# Binding a hydrophobic patch on PTS glucose transporter subunit IIA

Picture a patch of methionine, valine and phenylalanine side chains, with histidines alongside and acidic residues around the edge. This is the surface our minibinder covers on its target, PTS glucose transporter subunit IIA from Mollicutes.

Here is the target: MWPFKKKNIEILAPCDGEIVRLDKVEDDVFREKMMGDGFAIIPSSKDFFAPISGKLVTVFPTKHAYGIQTKQGVEILIHIGLDTVSLNGAGFDSVVEQDQMIKANEKLVTVDLKKIAKKVPSITTPIVFTNPMEKSIEIVKFGKVKQGEVVAILK

And here is the starting design, 87 residues long: VAKKLYTFDGVDLAKIDIVGLFRLVLEEIQAGPTEYSARRVKKLVEDYILAQKQAGDWTGFAERWAFKLLMRFYAAYEAEKKRKGLN

Co-folded model of the target and the binder:
Amino acid sequence: MWPFKKKNIEILAPCDGEIVRLDKVEDDVFREKMMGDGFAIIPSSKDFFAPISGKLVTVFPTKHAYGIQTKQGVEILIHIGLDTVSLNGAGFDSVVEQDQMIKANEKLVTVDLKKIAKKVPSITTPIVFTNPMEKSIEIVKFGKVKQGEVVAILK
Amino acid sequence: VAKKLYTFDGVDLAKIDIVGLFRLVLEEIQAGPTEYSARRVKKLVEDYILAQKQAGDWTGFAERWAFKLLMRFYAAYEAEKKRKGLN
Repeated sequence: MWPFKKKNIEILAPCDGEIVRLDKVEDDVFREKMMGDGFAIIPSSKDFFAPISGKLVTVFPTKHAYGIQTKQGVEILIHIGLDTVSLNGAGFDSVVEQDQMIKANEKLVTVDLKKIAKKVPSITTPIVFTNPMEKSIEIVKFGKVKQGEVVAILK
Repeated sequence: VAKKLYTFDGVDLAKIDIVGLFRLVLEEIQAGPTEYSARRVKKLVEDYILAQKQAGDWTGFAERWAFKLLMRFYAAYEAEKKRKGLN
């Protein structure tokens, strides 16, 4: 906050889990960064929280993915698991709505990880910057994290 | 009125999200894009849009990324044409 010009945007872990590089995700769209650079979390807790403050510009109808846009125009996509659209909402109990304002660490969804893990290739959850607003992305933590820890910084 | 079933290579287009659409187009890029695959990808994206609109799931996010996906395909197709034309 001081000095005025040095504002980093902090990205929080949305759940407990393991932070891994995006190139370890077993999905070519995410691995090849077709929707943006970022990281992934292998979740170990069922409640998912907003990693950043902003507007929920997209809540997917099947509740498996969320798009958040900050006041600066930075946009992220949290895509819970791989191929999870195929579940048609089963295992996802969302508490948010399209176009809602949300603060970092506010709850998005409760996910029955055990149920969905039986039905999809992976519960690994990409978090990608679909619009980084020309900022540099630095992943500052890999491995085990708790929900709410800072795991990435946009500068 | 009966709803139309939109498929691509056996995939139900109403049951995939924009990430799933990207996967299908990526497969066409990786196979070496041709004029035939360009027509297939155009049809695929058009049918995906219709399937999503019919299901009530079409969003501005999906529209933006479907357009970006088409641009990526055509960039790959133009690069392949240039490579072949140099041979």

Every structure and outcome we discuss is a computed prediction, with no experiment behind it. Each step changes the running best and is compared with it, and the changes are always in the binder.

## The first helix and its neighbors

We begin with D17L+V19M+F22L, which scores far below the start. The binder's D17, in the loop before helix 1, hydrogen-bonds to target H64 and H79, while its V19 and F22 cover target V29, F30, M34 and M35. Leucine cannot make those hydrogen bonds, a plausible cost, but the variant has no reliable placement to inspect.

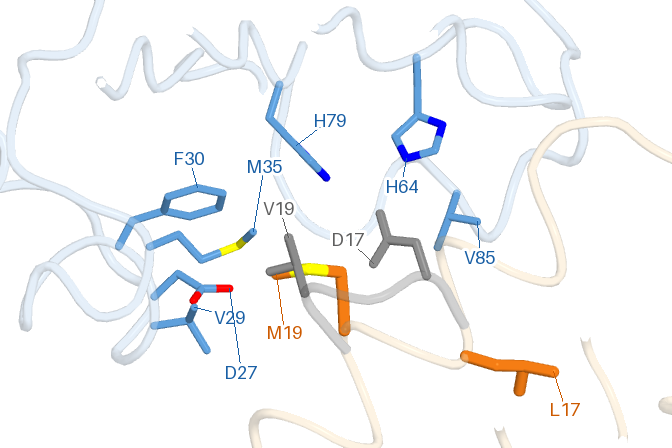
D17L+V19M is overlaid on the earlier pose near target V29, F30, H64 and H79, with old side chains gray, new ones orange and target residues blue. In every panel, a dashed line is a polar contact in that particular model; only those that persist from model to model count as bonds in the text.

With F22A+R72K, the modelled interaction gets much stronger, and both changes carry forward. Alanine keeps only the contact with target V29. Lysine, on helix 3, still lies against target M34 but loses arginine's hydrogen bond to its backbone. Meanwhile, binder R23 reaches target V29, and binder L26 reaches target E32. Perhaps removing the bulky ring lets helix 1 settle, though we cannot credit either change alone.

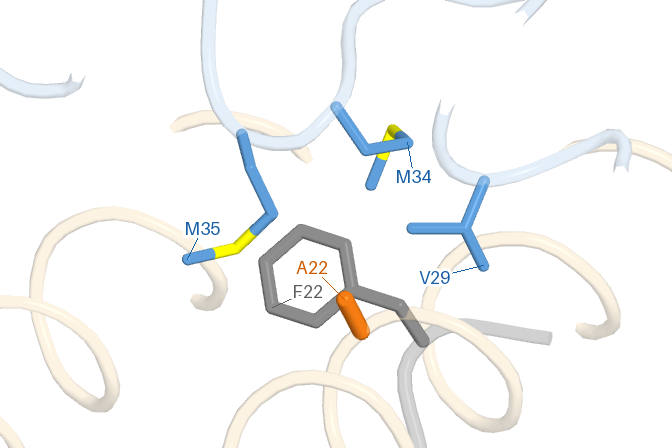
F22A is shown beside target V29, M34 and M35.

Next, D17Y+R23V+D57Y ranks far lower and is dropped. Binder D17 hydrogen-bonds to target H64, binder R23 forms salt bridges with target D27 and D83, and binder D57 only grazes target P61. The variant's pose is uncertain, but valine cannot pair with acids, and tyrosine may be too bulky beside the histidines.

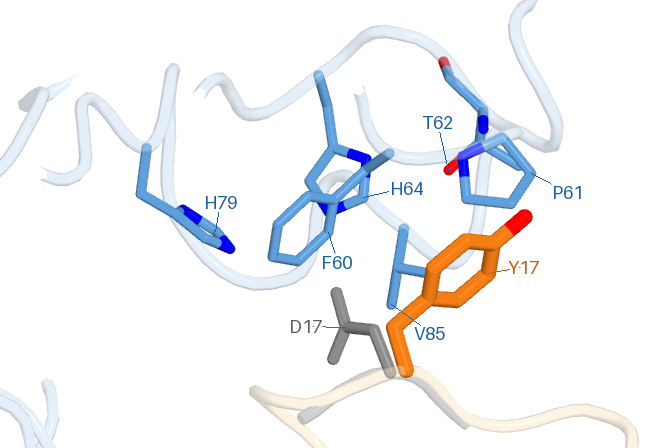
D17Y is overlaid on the earlier pose near target F60, H64, H79 and V85.

## Where the first and third helices meet the target

R23K+L26F+F61Y also scores far below the running best. Lysine keeps the positive charge yet loses both salt bridges, suggesting that arginine's reach and forked tip matter. Phenylalanine at 26 touches the same residues as leucine. On helix 3, tyrosine at 61 keeps target T58 and gains V57, but leaves F60, E75 and T130. Either loss could contribute.

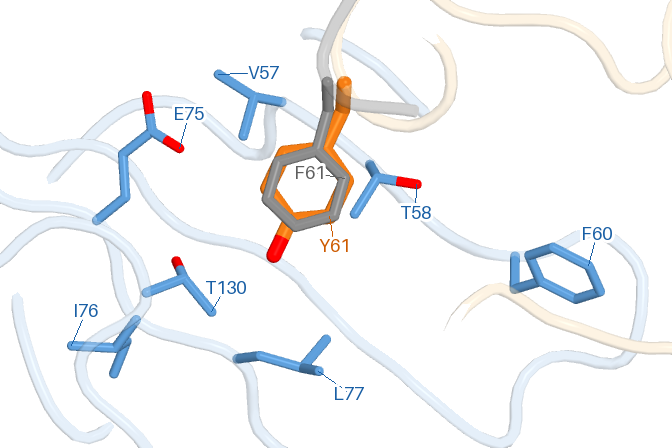
F61Y appears among target V57, T58, F60, E75 and T130.

A22T+W65F ranks about level, so the running best stays. Threonine adds contacts with target M34 and M35, and phenylalanine, on helix 3, rests against target M35 and T130 just as tryptophan does. Notice that the added contacts bring no net gain, and that tryptophan itself seems dispensable.

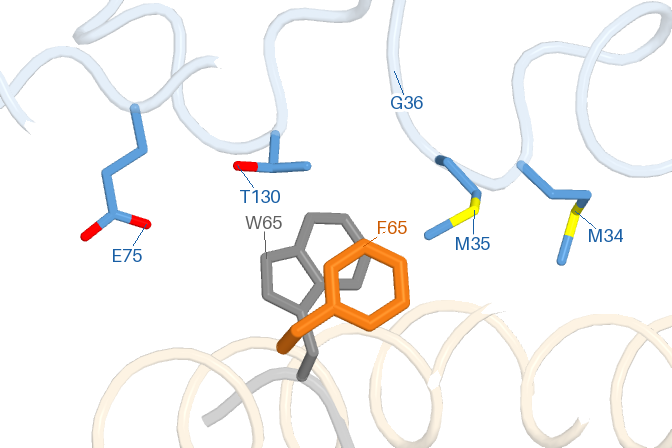
W65F is shown with target M35, E75 and T130.

R64L, on its own, makes the modelled interaction weaker. The arginine on helix 3 forms a salt bridge with target E75, which leucine hardly reaches. The likely cost is leaving that acid without a polar partner.

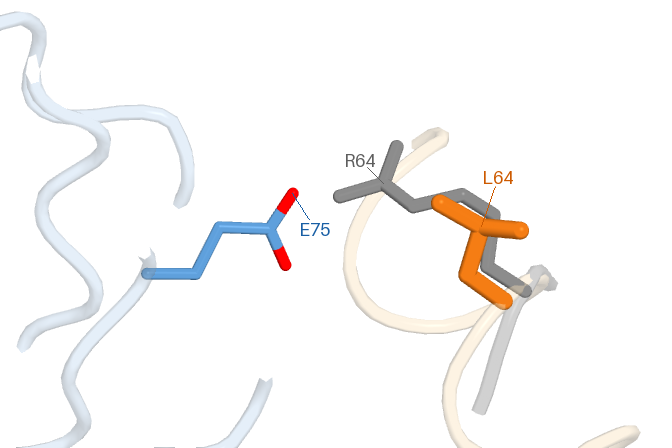
R64L is shown opposite target E75.

Now take V25E+D57P+F61K, which ranks far lower. Binder V25 and D57 only brush the target, whereas binder F61 nestles against target T58, F60, E75 and T130. Trading that ring for a charge is the obvious suspect, but with three changes and no dependable pose, it remains a suspicion.

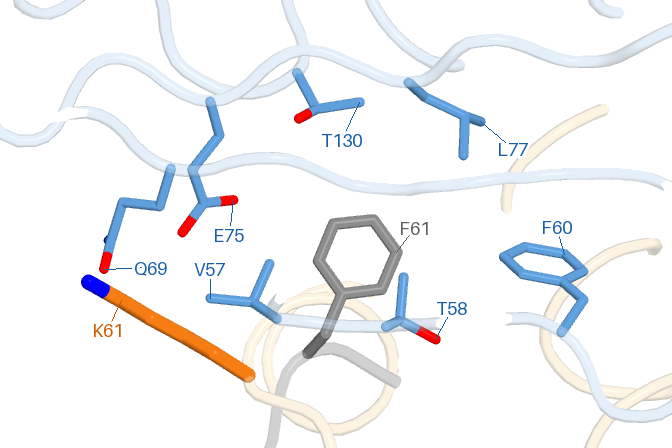
F61K is overlaid on the earlier pose near target T58, F60, E75 and T130.

L26M+R64K scores below the running best. Methionine keeps leucine's contacts with target D28, E32 and M34 and adds V29, while lysine preserves the salt bridge to target E75. The contacts do not explain this drop.

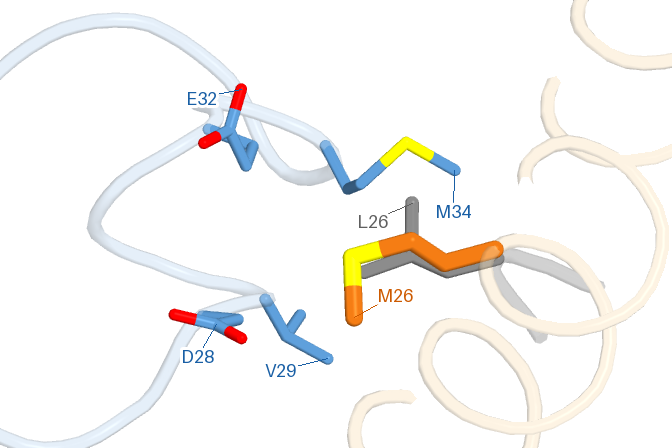
L26M appears beside target D28, V29, E32 and M34.

## Around the target's methionines

With A22M+R23Q, the modelled interaction gets much weaker. Methionine extends from target V29 to M34 and M35, but glutamine replaces the salt bridges to target D27 and D83 with a hydrogen bond to D27 alone. Threonine at 22 reaches the same methionines with no evident penalty, so the lost charge looks the likelier cause, although bulk may also count.

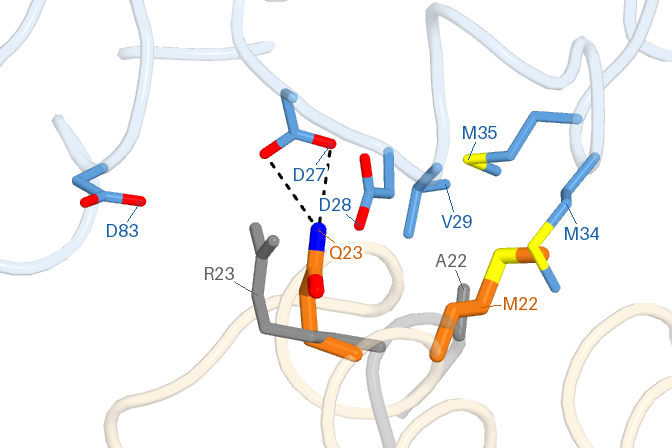
A22M+R23Q is shown with target D27, V29, M34, M35 and D83.

The step I18L+V25A+K72E ranks far lower too. On helix 1, leucine keeps target F60 but loses M35, and alanine gives up a faint touch on target M34. Glutamate at 72 nearly loses M34 as well. Thinner packing and a charge reversal near an acidic surface could both be responsible.

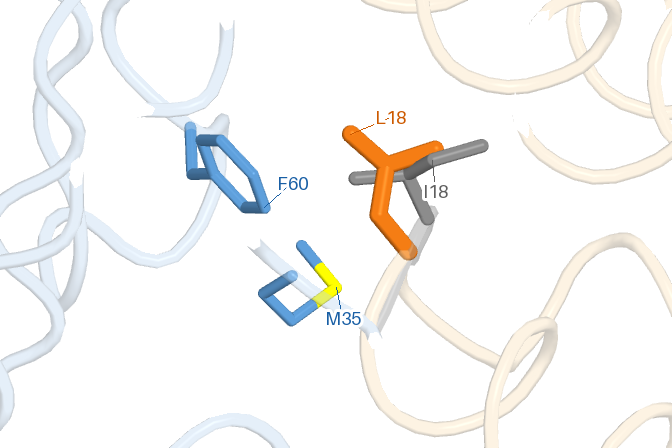
I18L is shown against target M35 and F60.

V19M alone scores below the running best. Valine touches target F30 and H79, and methionine adds V29 and M35. Nearby, however, binder D17 loses its hydrogen bond to target H64, so the longer side chain may gain its packing by disturbing the loop.

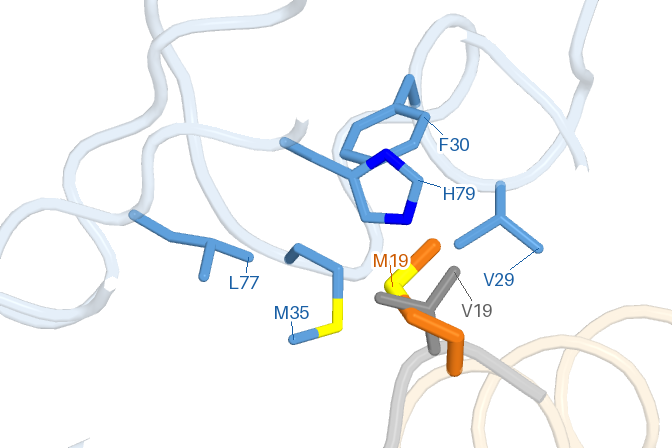
V19M appears among target V29, F30, M35 and H79.

W65N makes the modelled interaction stronger and joins the running best. Asparagine keeps tryptophan's contacts with target M35 and T130 and adds a hydrogen bond to target E75. Binder A22, F61 and L69 also gain contacts with target M35, V57 and M34, respectively. The gain belongs to this one change, probably through the new bond and a closer fit.

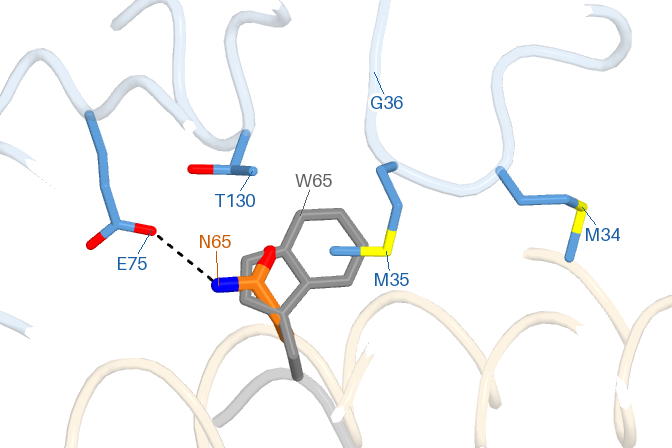
W65N is shown with target M34, M35, E75 and T130.

## The polar edges and beyond

D17E+Y36E+A62I ranks higher, and all three changes carry forward. Going into this step, binder D17 touches only target F60. Glutamate, one carbon longer, also reaches target V85 and hydrogen-bonds to H64 and H79. Elsewhere, binder T59 gains a contact with target T58. Binder positions 36 and 62, on helices 2 and 3, make no lasting target contact before or after. That points to E17, though the step does not isolate it.

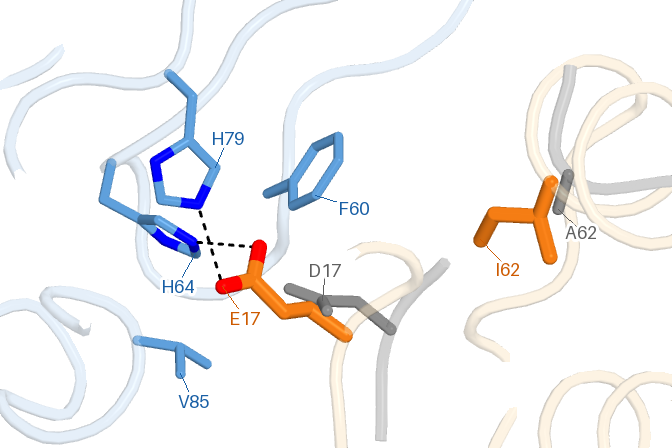
D17E+A62I is shown with target F60, H64, H79 and V85.

R64N scores about level with the running best and is not kept. The salt bridge to target E75 disappears, and asparagine makes no stable contact in its place. Why does this differ from leucine at the same position? Binder N65 now offers that acid another partner, which may make the arginine less important. Asparagine may also suit this polar edge better than leucine does.

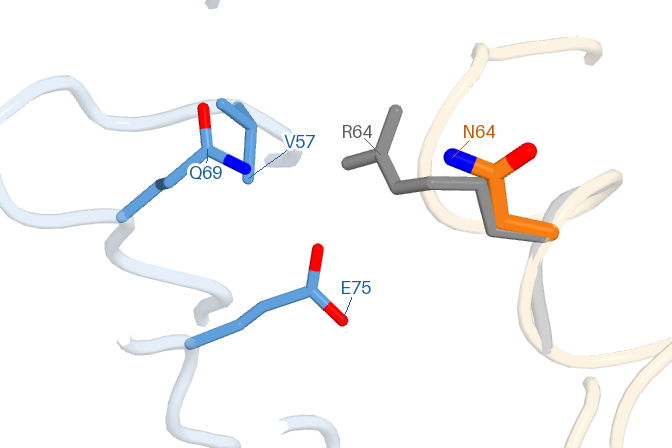
R64N appears near target V57, Q69 and E75.

V1M leaves the ranking essentially unchanged, and valine stays. Neither side chain, at the binder's amino terminus, keeps in contact with the target.

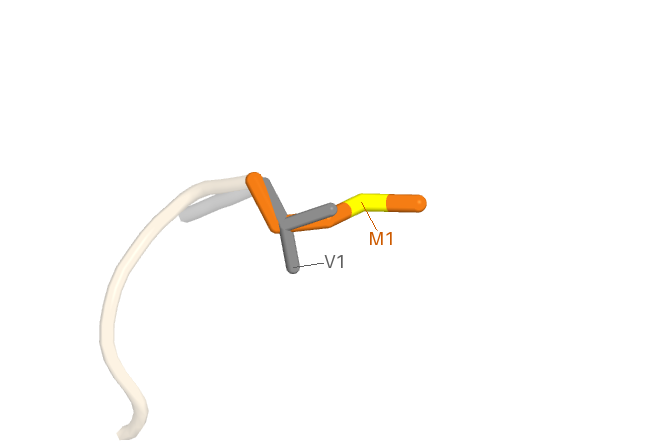
V1M is shown with no target residue close enough to draw.

## The interface as a whole

The overall best carries D17E+F22A+Y36E+A62I+W65N+R72K. It ranks far higher than the start, and its interface is predicted with confidence.

Here is its sequence: VAKKLYTFDGVDLAKIEIVGLARLVLEEIQAGPTEESARRVKKLVEDYILAQKQAGDWTGFIERNAFKLLMKFYAAYEAEKKRKGLN

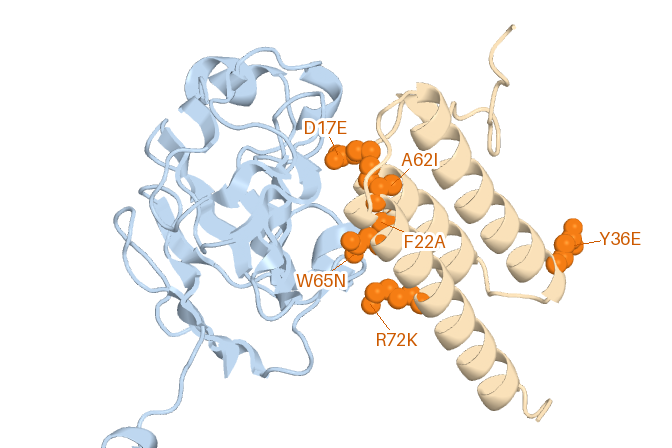
The final complex has the target in pale blue and the binder in pale orange, with side chains that differ from the start as orange spheres.

So what does this target want from a binder? Around the edge, the predictions favor polar partners with the right reach: glutamate at 17 for target H64 and H79, arginine at 23 for target D27 and D83, and asparagine at 65 for target E75. Arginine at 64 serves that same acid, but seems less necessary once the asparagine is present.

Over the hydrophobic center, they favor a binder with compact side chains along helix 1: isoleucine at 18, valine at 19, something small at 22 and leucine at 26. On helix 3, phenylalanine at 61 lies against target F60 and L77, and lysine at 72 lies along target M34.

The predictions argue against methionine at binder position 19, and against leucine at 64 when target E75 has no other partner. Less certainly, because these changes come in groups, they argue against replacing arginine at 23, putting leucine or tyrosine at 17, adding a hydroxyl or a charge at 61, or placing an acid at 72.